Client: Which surface of the target, a DUF2384 domain-containing protein from Xanthomonadaceae, does this 92-residue minibinder cover?

Target: MSDRDDWDRFVAAIATEWVDNPTTRKILQLTSDKDLAMAIWACLRSQSLEWMQRAVPVLDGARPIDMLSSESAKDKLRWVLISNPWW

Starting binder: SPLTEKERKEWIRLLKEGGKEFDELFEKVKDSLPDKIFAKAIRIENQPEYLVDLALEPEFPPDIEKYKKKLEELLKEEKEIIEILKKALAKQ

Consultant: It spans a helical patch around target D6, R9 and F10, a stretch from target I82 to W86, and a loop bearing target V58. The binder's second helix supplies most contacts. All structures and binding changes discussed here are computed predictions, not observations.

Client: Taking the best design so far as the baseline, how do E49→D, P62→Y and E78→Q together affect binding?

Consultant: Positively, the predictions say. Unlike the proline, Y62 rests against target W86. D49 now grazes target W79, while position 78 stays out of contact. No single substitution can be credited, and all three enter the baseline.

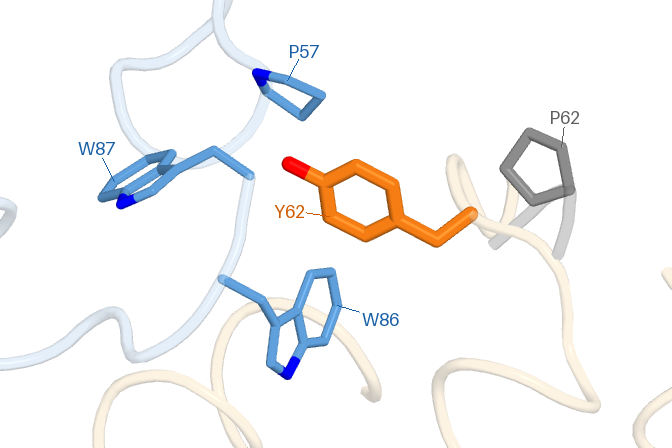
P62→Y, with the old side chain gray, the new one orange, and target P57, W86 and W87 blue. These views use one predicted model apiece and draw its polar contacts as dashes; the text counts only contacts that most of the models share.

Client: Would the Y62→V variant bind less well?

Consultant: No, it is predicted to bind about as well. Valine gives up the contact with target W86, which suggests that the ring is dispensable here. The baseline keeps Y62.

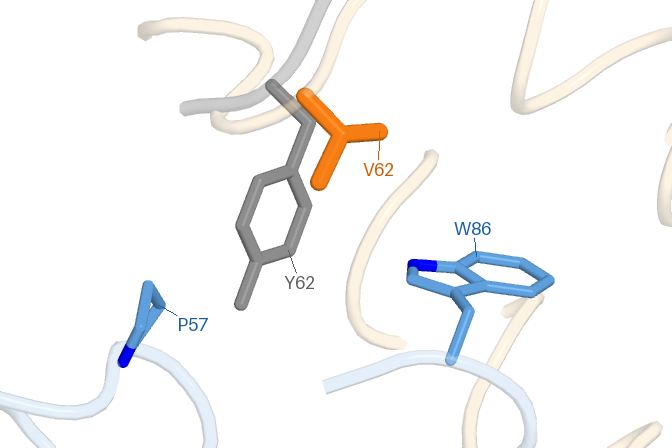
Y62→V beside target P57 and W86.

Client: Does a variant with K36→L, F38→N and N46→Q bind more tightly?

Consultant: No, far less tightly by prediction. In the baseline, K36 hydrogen-bonds to the backbone of target A13, F38 lies against target D6 and R9, and N46 meets target I82 and S83. The variant cannot be placed reliably, so the culprit is unclear.

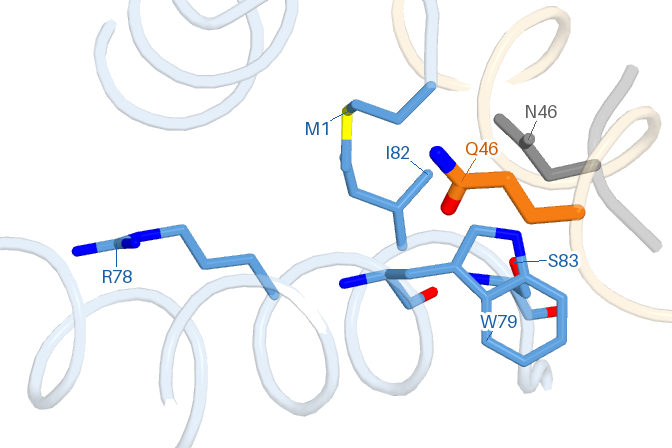
N46→Q, with the variant overlaid on the earlier pose, near target W79, I82 and S83.

Client: How would you describe the impact of L33→F?

Consultant: Strongly negative, as modelled. L33 hydrogen-bonds to target R9 through its backbone, and the variant has no trustworthy bound arrangement. Phenylalanine has the same backbone, so perhaps its bulk disturbs this binder loop.

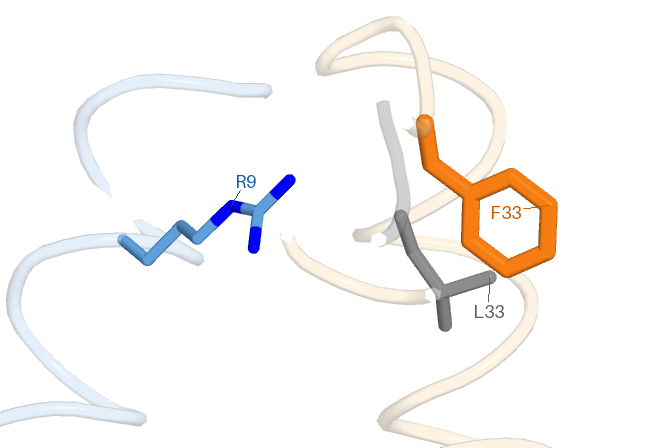
L33→F beside target R9.

Client: Would K30→N weaken binding?

Consultant: Yes, that is the prediction. This first-helix position keeps its backbone hydrogen bond to target R9 but loses the salt bridge to target D6. A short, neutral amide probably cannot replace lysine's charge, and K30 stays.

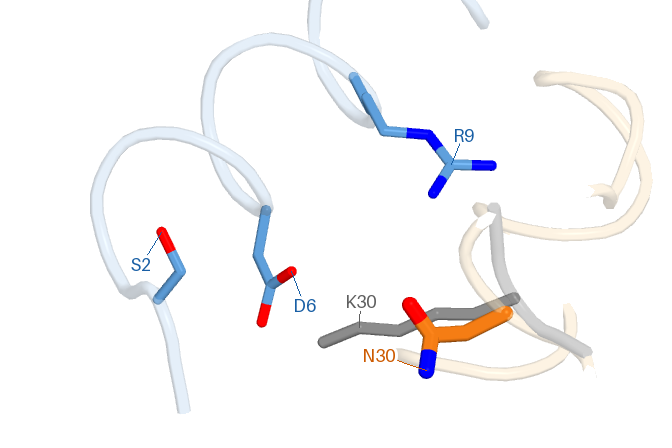
K30→N with target S2, D6 and R9.

Client: Do D31→S, P34→N and L51→M together tighten binding?

Consultant: No, they are expected to loosen it. Positions 31 and 34 still brush target R9, while position 51 loses its light touch on target W86. Binder R43 also loses a hydrogen bond to the backbone of target I82. The individual effects cannot be separated.

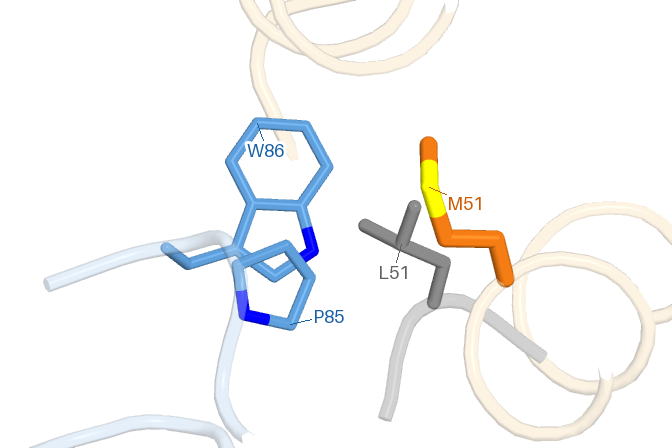
L51→M near target P85 and W86.

Client: What effect does N46→H have?

Consultant: A large positive one in the predictions, making this the new baseline. Both side chains sit against target I82 and S83 from the second helix. The flat histidine ring may fill that spot better, but the contacts alone do not explain so large a gain.

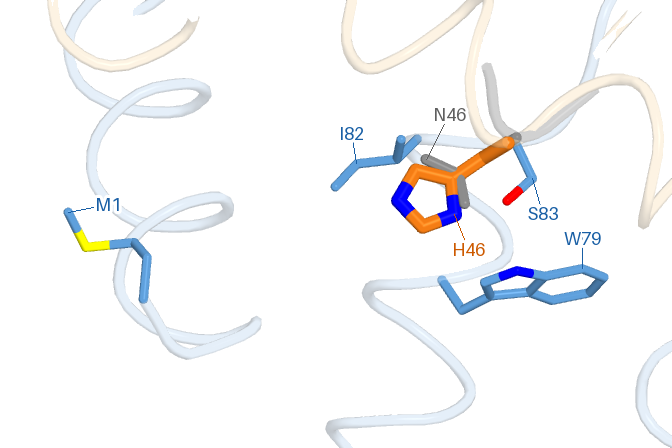
N46→H with target W79, I82 and S83.

Client: Would the A39→I variant bind less well than that baseline?

Consultant: No, about as well, as computed. Alanine only skims target F10 and A13, whereas isoleucine settles against both. The added hydrophobic contact brings no evident benefit, so A39 remains.

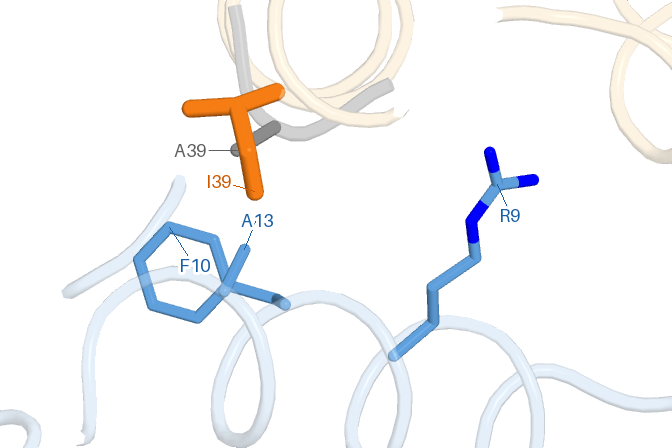
A39→I near target R9, F10 and A13.

Client: Does the E57→L variant bind more tightly?

Consultant: Yes, it is predicted to, and it becomes the baseline. The binder's loop glutamate has no lasting contact, but leucine nestles against target P57, and binder P61 regains contact there too. A nonpolar side chain plausibly suits that proline ring better than a charged one.

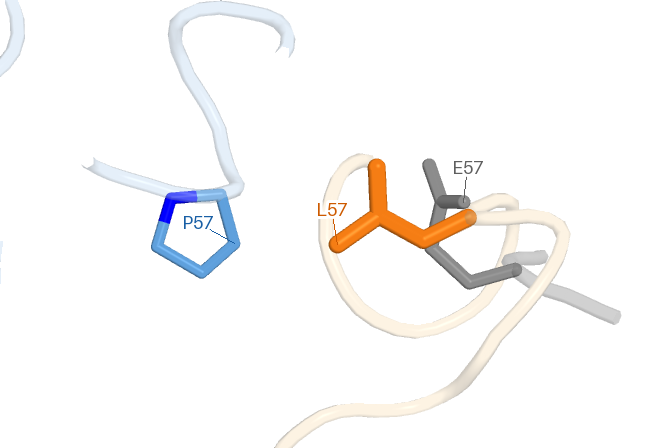
Binder E57→L beside target P57.

Client: How does K66→M affect binding?

Consultant: Very negatively, by prediction. K66, in the third helix, lies against target W86, and methionine does not. Binder L51 and K70 also let go of target P85. Lysine's positive charge may favor the tryptophan's aromatic face in a way methionine cannot copy.

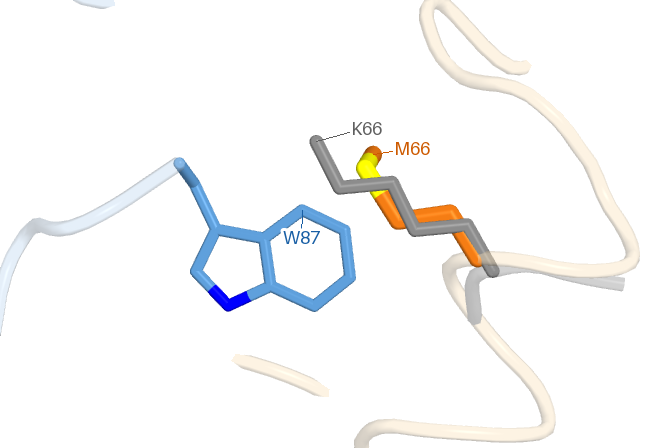
K66→M, with the old binder overlaid on the new pose, near target W87.

Client: Would a variant with P34→S, A39→I and L51→F bind less well?

Consultant: Yes, much less well, as modelled. Position 34 still grazes target R9, and I39 again meets target F10 and A13. L51 touches target P85 and W86, but phenylalanine keeps only the proline. Since A39→I alone is neutral on an earlier baseline, suspicion falls on the other two.

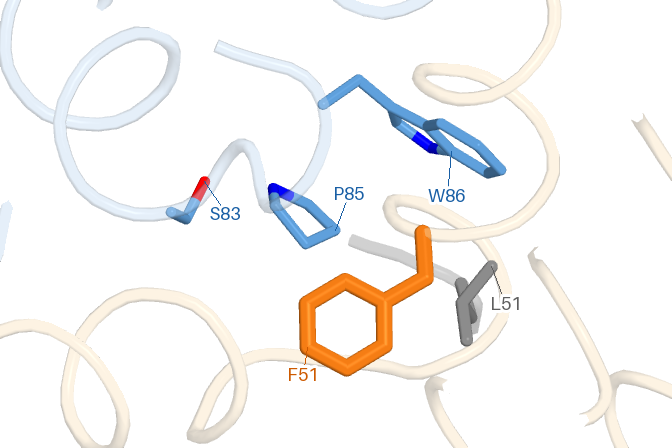
L51→F with target S83, P85 and W86.

Client: Does combining A39→I, E45→Y and L51→F give tighter binding?

Consultant: No, predicted binding is far weaker. The binder shifts, with I39 reaching target A13 and W87, and F51 again missing target W86. Position 45 makes no steady contact either way, while R43 loses its hydrogen bond to target I82.

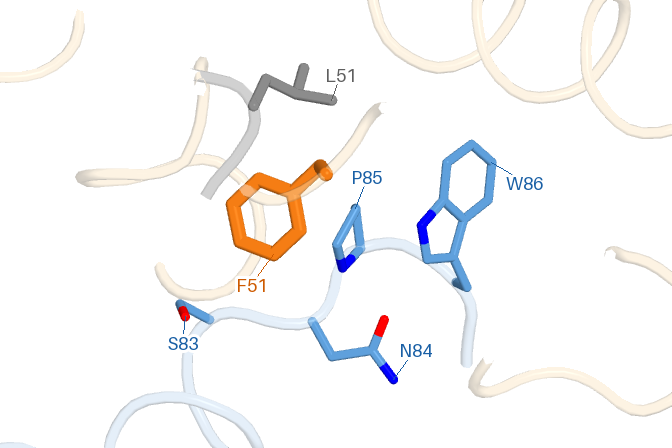
L51→F among target S83, N84, P85 and W86.

Client: What is the impact of D35→N, R43→I and L54→E?

Consultant: Heavily negative in the computation, with no dependable placement of the binder. In the baseline, D35 pairs with target R9, R43 hydrogen-bonds to the target backbone at L81 and I82, and L54 covers target V58 and W86. Removing either charge, or putting an acid in that hydrophobic spot, could be responsible.

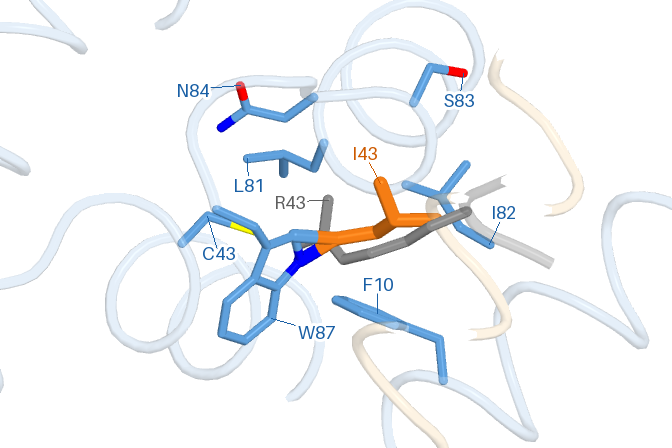
R43→I near target F10, L81 and I82.

Client: Would the L14→I variant bind less well?

Consultant: No, it is expected to do about as well. Neither side chain engages the target from this first-helix position, and the baseline keeps leucine.

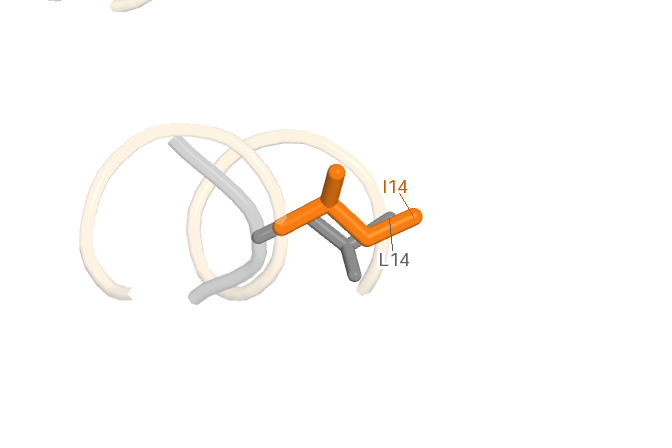
L14→I, with no target residue close enough to draw.

Client: Do F38→Y, R43→V and Q47→Y make binding tighter?

Consultant: No, far weaker by prediction, and no convincing complex emerges. Valine cannot make arginine's hydrogen bonds to the target backbone. The tyrosines might also crowd the places where F38 meets target D6 and R9 and Q47 meets target P85, so R43→V cannot be singled out.

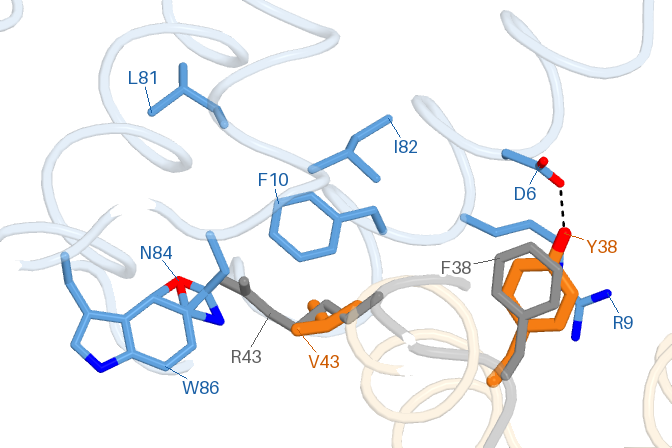
R43→V and F38→Y with target D6, R9, F10, L81 and I82.

Client: How would you describe the effect of K30→R, Y50→F and L51→E?

Consultant: Sharply negative, as predicted. Arginine preserves the salt bridge to target D6, but the binder shifts, and positions 50 and 51 both disengage. Y50 normally lies among target V58, W79 and S83 to P85, hydrogen-bonding to target N84. Losing its hydroxyl may matter, as may placing a charge beside target P85 and W86.

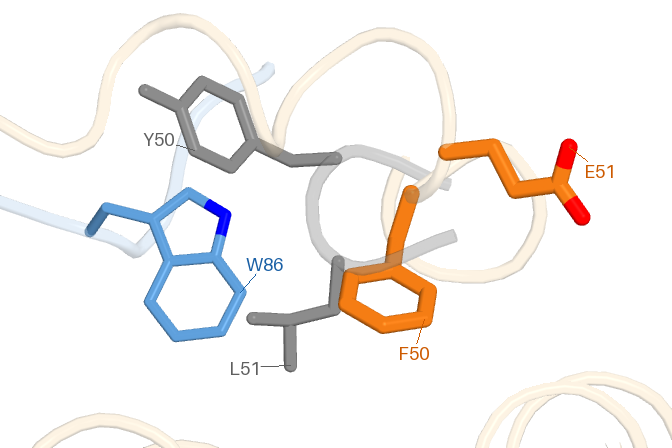
Y50→F and L51→E, with the old binder overlaid on the new pose, near target W86.

Client: Would L51→F alone weaken binding?

Consultant: Yes, greatly, according to the predictions. Position 51 loses target W86, and K70 no longer rests on target P85, although binder Y50 and Y67 pick up the tryptophan. The rigid ring probably fits poorly, which could suffice to explain both earlier variants containing it.

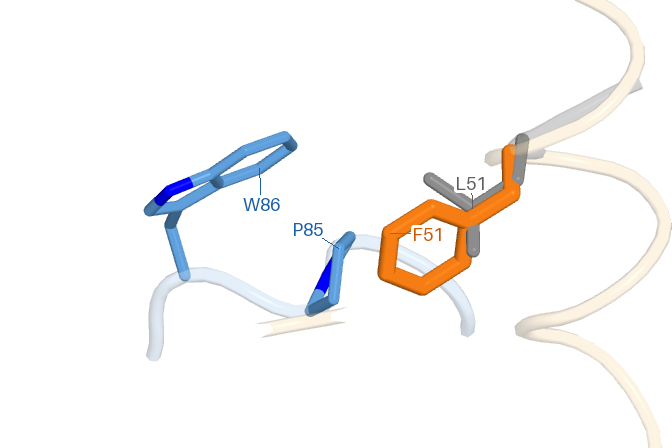
L51→F beside target P85 and W86.

Client: Does the K70→E variant bind more tightly?

Consultant: No, its computed binding is much weaker. Glutamate still touches target W86 and even hydrogen-bonds to it, but gives up lysine's packing and backbone hydrogen bond at target P85. Binder L51 loses that proline too. A likely reason is that lysine can donate a hydrogen bond to a carbonyl, whereas a carboxylate cannot.

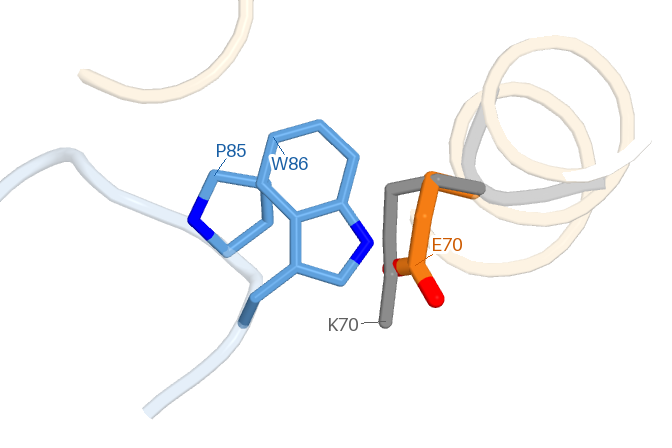
K70→E with target P85 and W86.

Client: Which design comes out best overall?

Consultant: The one carrying N46→H, E49→D, E57→L, P62→Y and E78→Q. It is predicted to bind far better than the start, with a confidently modelled interface.

Its sequence: SPLTEKERKEWIRLLKEGGKEFDELFEKVKDSLPDKIFAKAIRIEHQPDYLVDLALLPEFPYDIEKYKKKLEELLKEQKEIIEILKKALAKQ

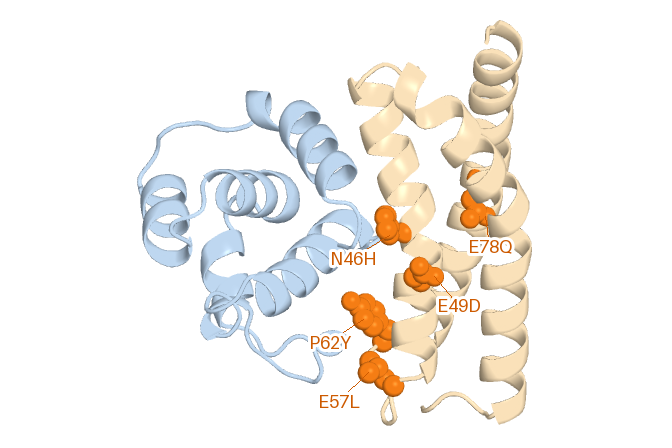
The final complex, with the target pale blue, the binder pale orange, and side chains that differ from the start as orange spheres.

Client: What does this target want from a binder?

Consultant: The predictions favor a close fit around target P85 and W86, with leucine at binder position 51 and lysines at 66 and 70. They also favor H46 against target I82 and S83, a nonpolar L57 against target P57, and a positive charge at 30 facing target D6, with leucine kept at 33.

The acidic D35, aromatic F38, hydrogen-bonding R43 and Y50, and hydrophobic L54 also carry the modelled interface, though the evidence for them comes only from combined substitutions. The predictions argue against phenylalanine at 33 or 51 and against stripping the positive charge from 30, 66 or 70. Extra contact alone, as at 39 or 62, need not improve predicted binding.